# Shaping a minibinder against an iron-sulfur cluster biosynthesis protein

The target is an iron-sulfur cluster biosynthesis family protein from Paenibacillaceae.

Target sequence: MIKMEVSPLAARRLRDNLGNQPGVIKLYYDTEGCGCDGVNTLLIQSQKGQFDLPIDAGDLSFVVDQQHQIFYEDTLWLDAEENYPTFKLSGKSSTYSTNVQLRDMRQASAI

Starting binder: GPRVLYRLEREVDVREPDASADRVAEELRREGSELLRRQPGLSDESARILVSMFENRVRLAAREARERGLRIRVSFEILEEKPRLVIDIYR

Every complex here is a computed model, and every binding outcome is predicted rather than measured.

## Strand 3 and helix 2

Q: What happens when binder strand 3 takes valine 86 to alanine and aspartate 88 to alanine?

A: Predicted binding is about the same, so the starting design remains the current lead. Either residue at 86 only grazes target Ser93, and position 88 has no lasting contact to lose.

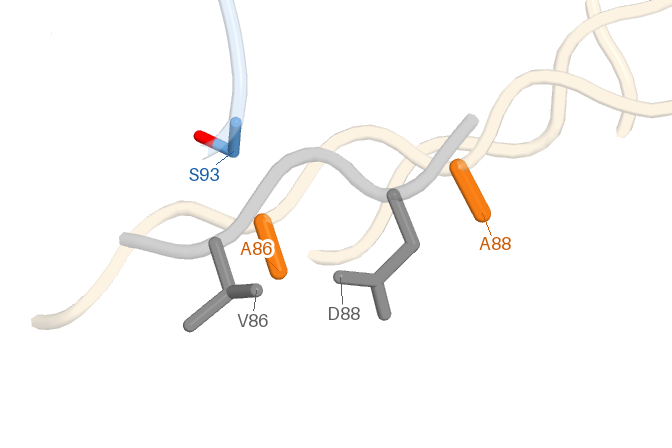
Valine 86 to alanine and aspartate 88 to alanine near target Ser93, with old side chains gray, new ones orange and target residues blue. Dashes in these pictures mark polar contacts in a single prediction; the description keeps to bonds found in a majority of the models.

Q: What about arginine 57 to leucine, in binder helix 2?

A: The predicted loss is large. Arg57 forms a salt bridge with target Glu73, hydrogen bonds to target Ser93, Ser94 and Tyr96, and lies against that tyrosine. Leucine cannot supply those polar interactions, and the variant finds no reliable placement.

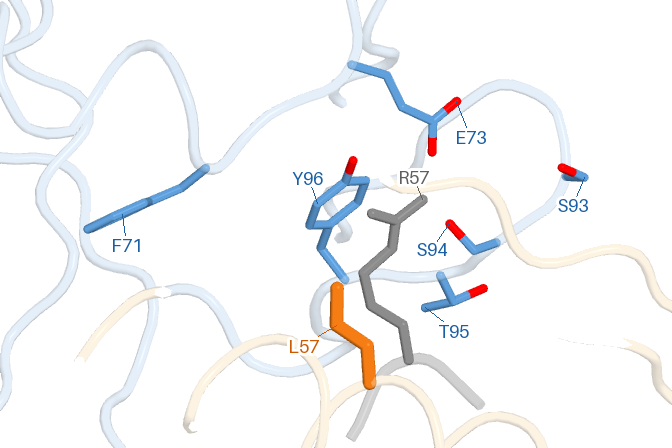
Arginine 57 to leucine, with target Glu73, Ser93, Ser94 and Tyr96.

Q: How does glutamate 55 to arginine fare on the same helix?

A: This variant is expected to be a stronger binder and becomes the current lead. Glu55 has no stable partner, whereas Arg55 forms a salt bridge with target Asp37, so complementary charge probably helps. Elsewhere, hydrogen bonds appear to target Gln67 and Tyr29, while binder Ile49 leaves target Thr31.

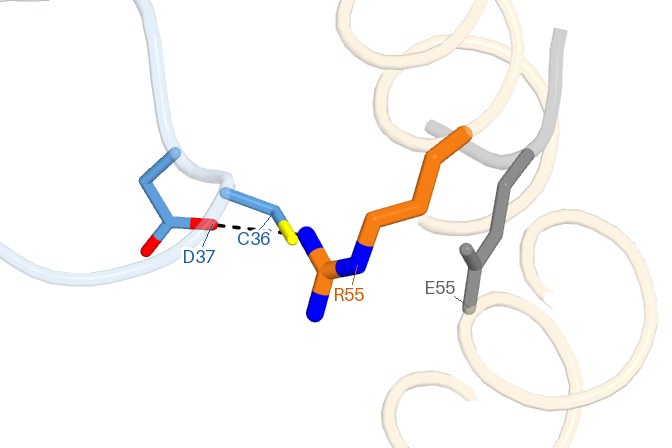
Glutamate 55 to arginine, beside target Cys36 and Asp37.

## Helix 2 and the loop before strand 3

Q: What does lysine 82 to valine do in this binder loop?

A: The predicted effect is neutral, and the lead stays. Lys82 rests against target Ile70 and pairs with the charge of target Asp74. Valine does neither, suggesting that these contacts add little.

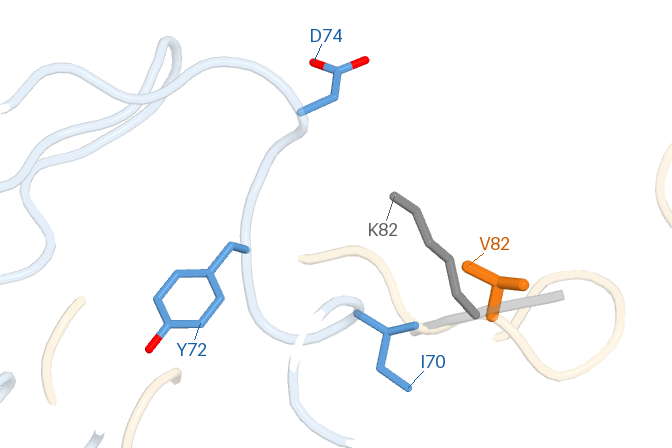
Lysine 82 to valine, with target Ile70, Tyr72 and Asp74.

Q: Back on helix 2, what follows from arginine 57 to alanine?

A: A much weaker binder is expected. Alanine's methyl group reaches none of arginine's partners, and binder Gly41 also loses its backbone hydrogen bond to target Gln67.

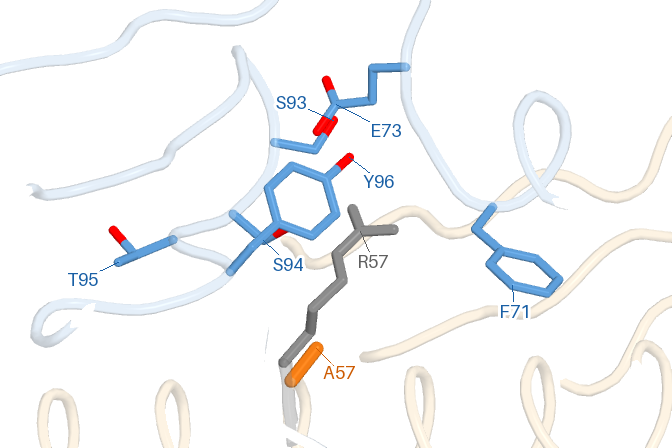
Arginine 57 to alanine, with target Glu73, Ser93, Ser94 and Tyr96.

Q: How does helix 2 respond to isoleucine 49 to tryptophan?

A: Predicted binding holds level, so Ile49 stays. Both side chains touch target Tyr29 and Phe71. The larger ring also reaches target Thr31, and binder Ser43 gains a backbone hydrogen bond to target Gln67, without evident benefit.

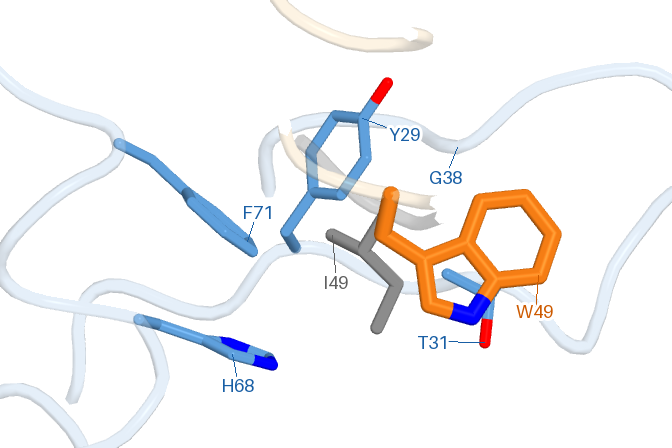
Isoleucine 49 to tryptophan, among target Tyr29, Thr31 and Phe71.

Q: And lysine 82 to alanine, in the loop?

A: The prediction hardly moves, and neither does the lead. Alanine still touches target Ile70 but gives up the salt bridge to target Asp74, which again looks dispensable.

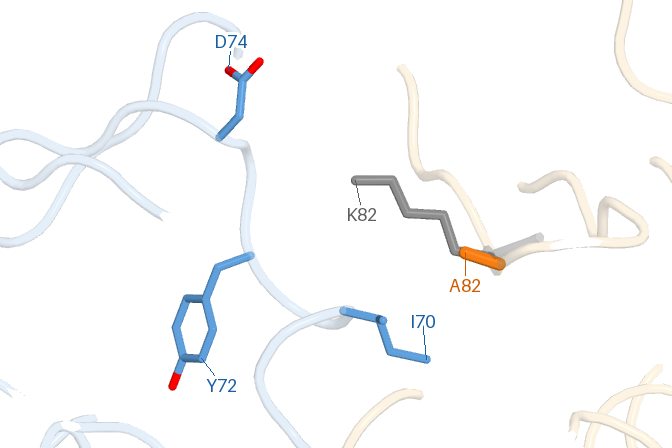
Lysine 82 to alanine, with target Ile70, Tyr72 and Asp74.

Q: What if helix 2 takes both methionine 53 to tyrosine and arginine 57 to threonine?

A: The predicted effect is strongly negative, with no dependable model of the complex. Flexible Met53 nestles among target Tyr29, Phe71, Tyr72 and Tyr96, where a rigid ring might fit poorly. However, losing Arg57 could explain the result alone.

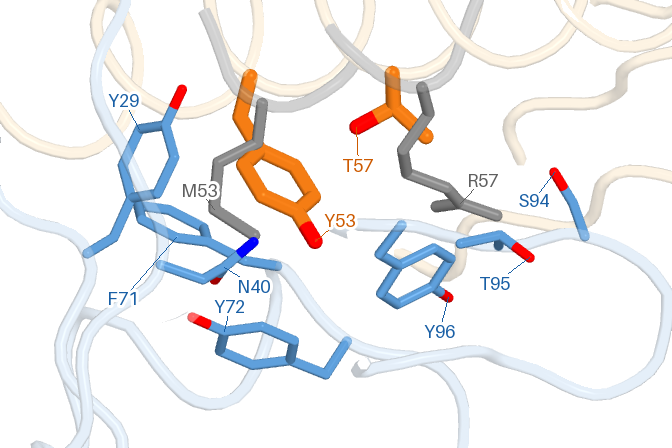
Methionine 53 to tyrosine and arginine 57 to threonine, with target Tyr29, Phe71, Tyr72 and Tyr96.

Q: What comes of pairing arginine 55 to phenylalanine with arginine 57 to tyrosine?

A: This step brings a large predicted loss and leaves the binder's placement uncertain. Uncharged rings cannot replace the salt bridges to target Asp37 and Glu73, though each substitution's share is unknown.

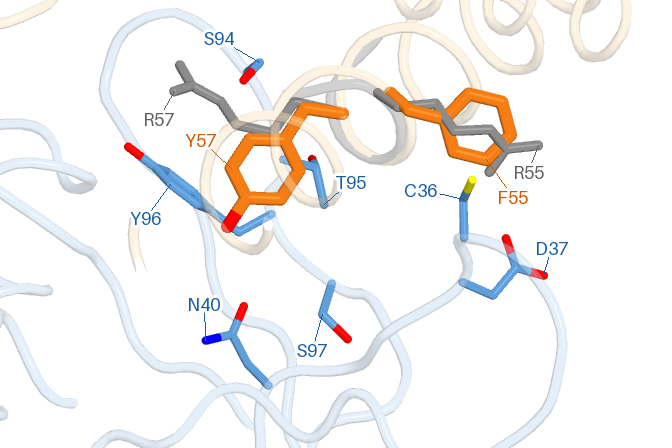
Arginine 55 to phenylalanine and arginine 57 to tyrosine, overlaid on the earlier design's pose near target Asp37 and Tyr96.

Q: How does arginine 57 to leucine fare now that the lead carries Arg55?

A: Again, the variant is expected to be a far weaker binder. Leu57 leans on target Tyr96, but the salt bridge and hydrogen bonds at this position are gone. Nonpolar contact alone seems insufficient here.

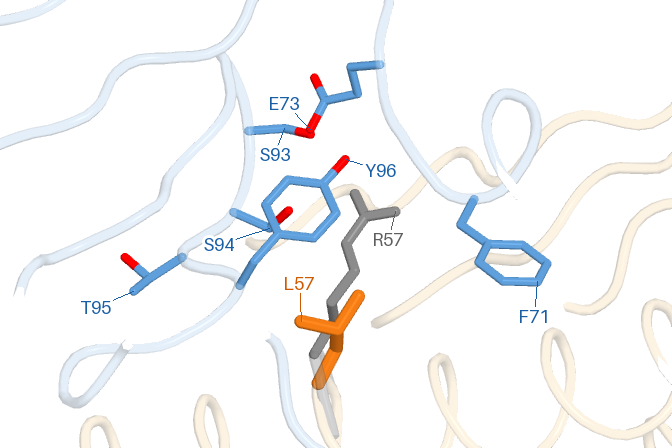
Arginine 57 to leucine, near target Glu73, Ser94 and Tyr96.

## Helices 1 and 2

Q: What does arginine 29 to phenylalanine do in binder helix 1?

A: Expected binding is essentially unchanged, and the substitution is set aside. Neither side chain engages the target consistently.

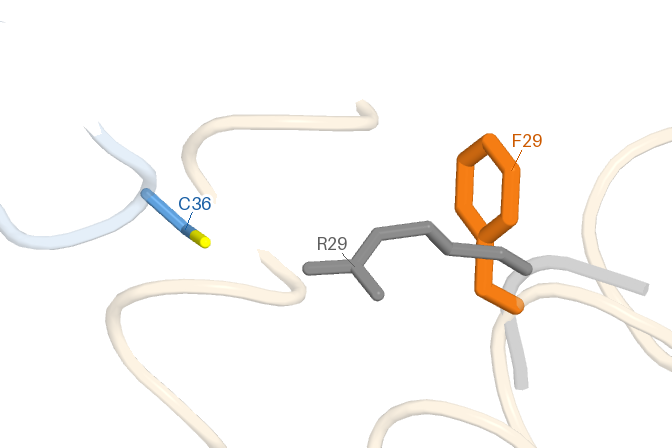
Arginine 29 to phenylalanine, with target Cys36.

Q: What about arginine 57 to glycine with leucine 60 to glutamate, on helix 2?

A: Together they give a large predicted loss. Glu60 trades leucine's contact with target Thr95 for hydrogen bonds to target Ser97 and the Thr98 backbone. Gly57 merely brushes target Tyr96, and the new bonds apparently cannot make up for the missing arginine.

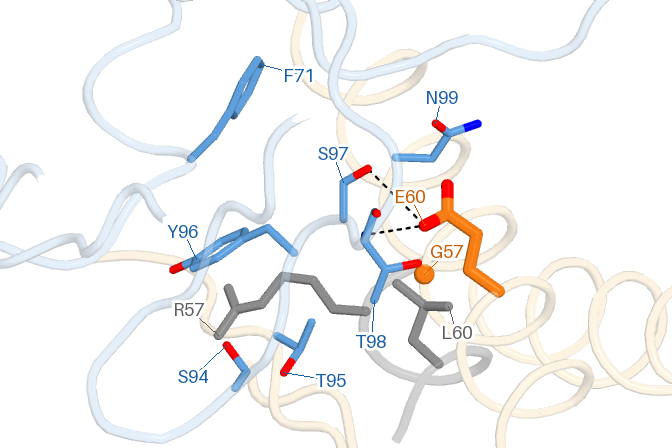
Arginine 57 to glycine and leucine 60 to glutamate, with target Thr95, Tyr96, Ser97 and Thr98.

Q: And arginine 57 to tyrosine with leucine 60 to phenylalanine?

A: The predicted effect is sharply negative, and no convincing bound arrangement emerges. Removing Arg57's polar network is the likely cause, so this says little about phenylalanine beside target Thr95.

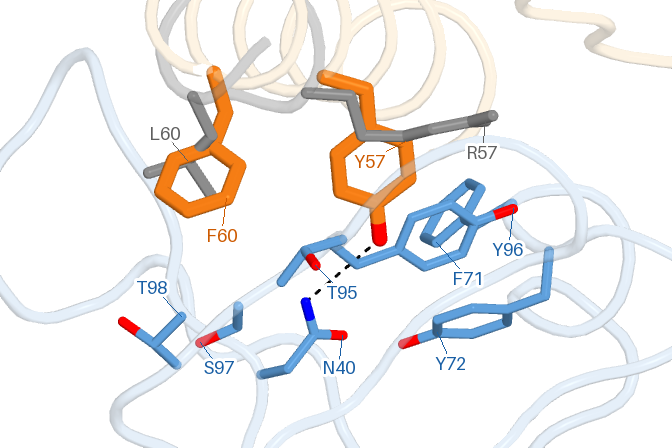
Arginine 57 to tyrosine and leucine 60 to phenylalanine, with target Thr95 and Tyr96.

Q: What happens with alanine 47 to isoleucine, earlier in helix 2?

A: A predicted gain makes this the current lead. Neither residue holds a target contact, so direct interactions do not explain it. Binder Pro40 now meets target Ile70, and binder Asn56 switches its hydrogen bonding from target Tyr29 and Gly38 to the Tyr96 backbone. The bulkier side chain may adjust the binder's own packing.

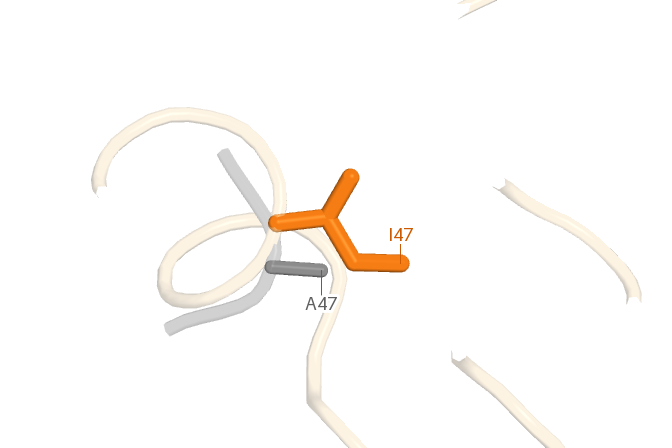
Alanine 47 to isoleucine, with no target residue near enough to draw.

Q: How do proline 40 to tyrosine in helix 1 and leucine 50 to glycine in helix 2 fare together?

A: The predicted effect is positive, and both join the current lead. Tyr40 lies against target Ile70, as proline does, while Gly50 gives up most of leucine's contact with target Phe71. Binder Leu42 gains contact with target Gln67 and Ile70, and binder Gly41 regains its hydrogen bond to Gln67. The loop may settle closer, but neither substitution can be credited from this step alone.

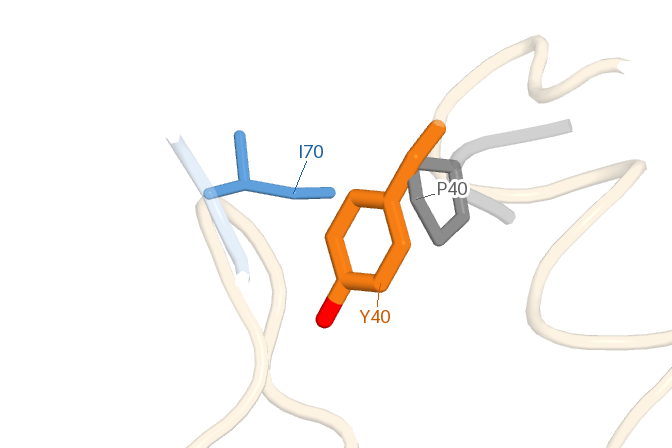
Proline 40 to tyrosine, beside target Ile70.

## The strands and the surface around target Ile70

Q: What does valine 74 to isoleucine do in binder strand 2?

A: It leaves predicted binding about level, and the lead stands. The change is conservative, and neither residue has a steady partner on the target.

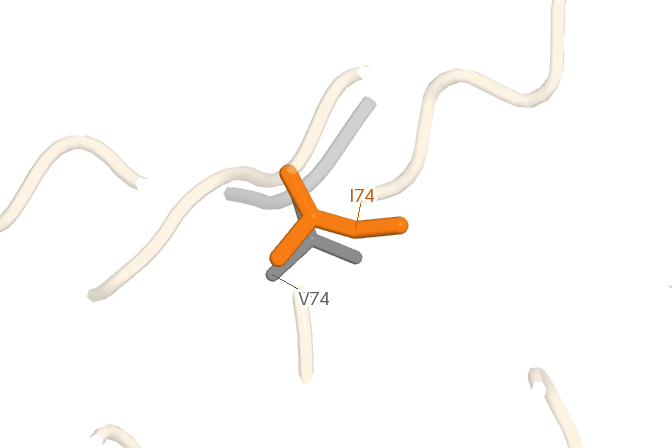
Valine 74 to isoleucine, with no target residue near enough to draw.

Q: What about tyrosine 40 to valine, in helix 1?

A: The variant is expected to be a weaker binder, so Tyr40 stays. Valine scarcely reaches target Ile70, and packing by binder Ile49 on target His68 and binder Ser52 on target Tyr29 also goes. The broad ring probably covers Ile70 better than a short, branched side chain.

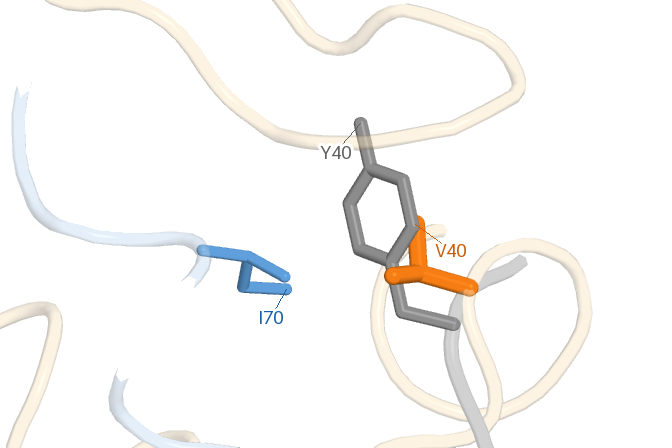
Tyrosine 40 to valine, beside target Ile70.

Q: How does strand 3 respond to proline 83 to leucine with leucine 85 to lysine?

A: No real change is predicted, and the pair is not kept. Leu83 preserves contact with target Ile70 and Phe71. Whereas Leu85 only skims target Ser93, Lys85 meets Phe71 and hydrogen bonds to the target backbone at Ile70 and Tyr72. Binder Lys82 loses its contacts, so one lysine may simply displace the other.

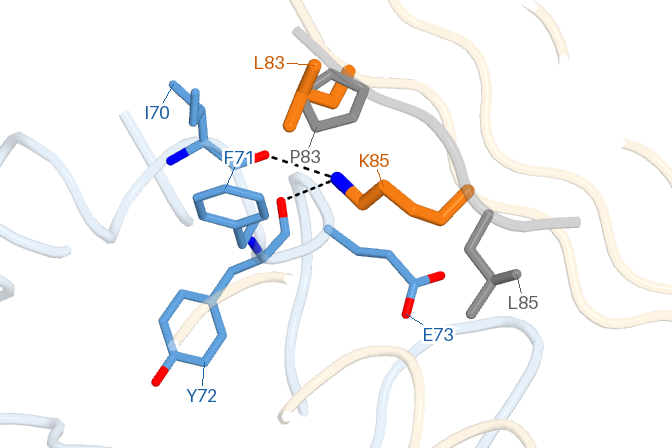
Proline 83 to leucine and leucine 85 to lysine, with target Ile70, Phe71 and Tyr72.

Q: What follows from leucine 42 to histidine, between the binder's helices, plus glycine 50 to glutamate in helix 2?

A: The predicted loss is large. Leu42 touches target Gln67, Ile70 and Phe71, but histidine keeps only Ile70. Binder Tyr40 loses its contact, and the loop's backbone hydrogen bonds to Gln67 disappear. Glu50 does reach Phe71, though a charge against that nonpolar ring may be costly. Either substitution could be responsible.

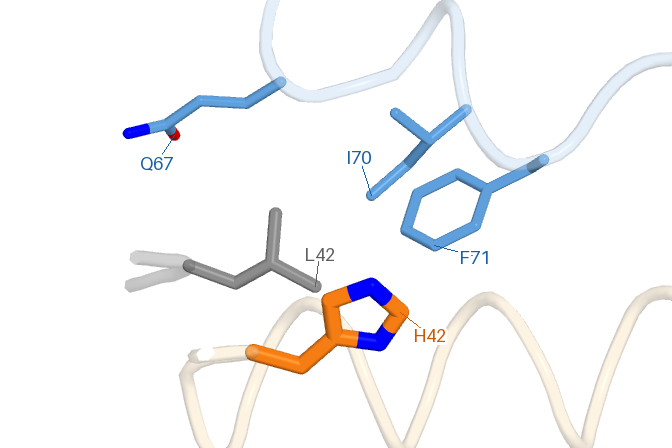
Leucine 42 to histidine, with target Gln67, Ile70 and Phe71.

## The whole interface

The best design carries proline 40 to tyrosine, alanine 47 to isoleucine, leucine 50 to glycine and glutamate 55 to arginine. It is expected to be a much stronger binder than the start, and its interface is modelled with confidence.

Final binder: GPRVLYRLEREVDVREPDASADRVAEELRREGSELLRRQYGLSDESIRIGVSMFRNRVRLAAREARERGLRIRVSFEILEEKPRLVIDIYR

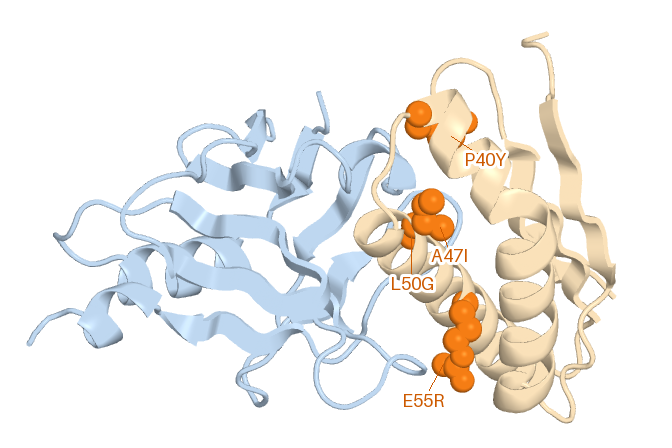
The final complex, with the target pale blue, the binder pale orange and side chains that differ from the start as orange spheres.

Above all, the predictions favor arginine at binder position 57, facing target Glu73, Ser93, Ser94 and Tyr96. Every variant that replaces it shows a large predicted loss. They also favor arginine over glutamate at binder position 55, opposite target Asp37.

Around target Ile70 and Phe71, the favored binder offers aromatic Tyr40 and nonpolar Leu42, with a loop backbone that hydrogen bonds to target Gln67. Binder Met53 sits among the target's aromatic rings and binder Leu60 against target Thr95, though neither is tested alone. Within the binder, Ile47 seems to help indirectly, while Gly50 is supported only as part of a pair.

The predictions argue against valine at binder position 40 and against combining His42 with Glu50. Extra contacts from binder Trp49 or Lys85 bring no predicted gain, and the salt bridge from binder Lys82 appears optional.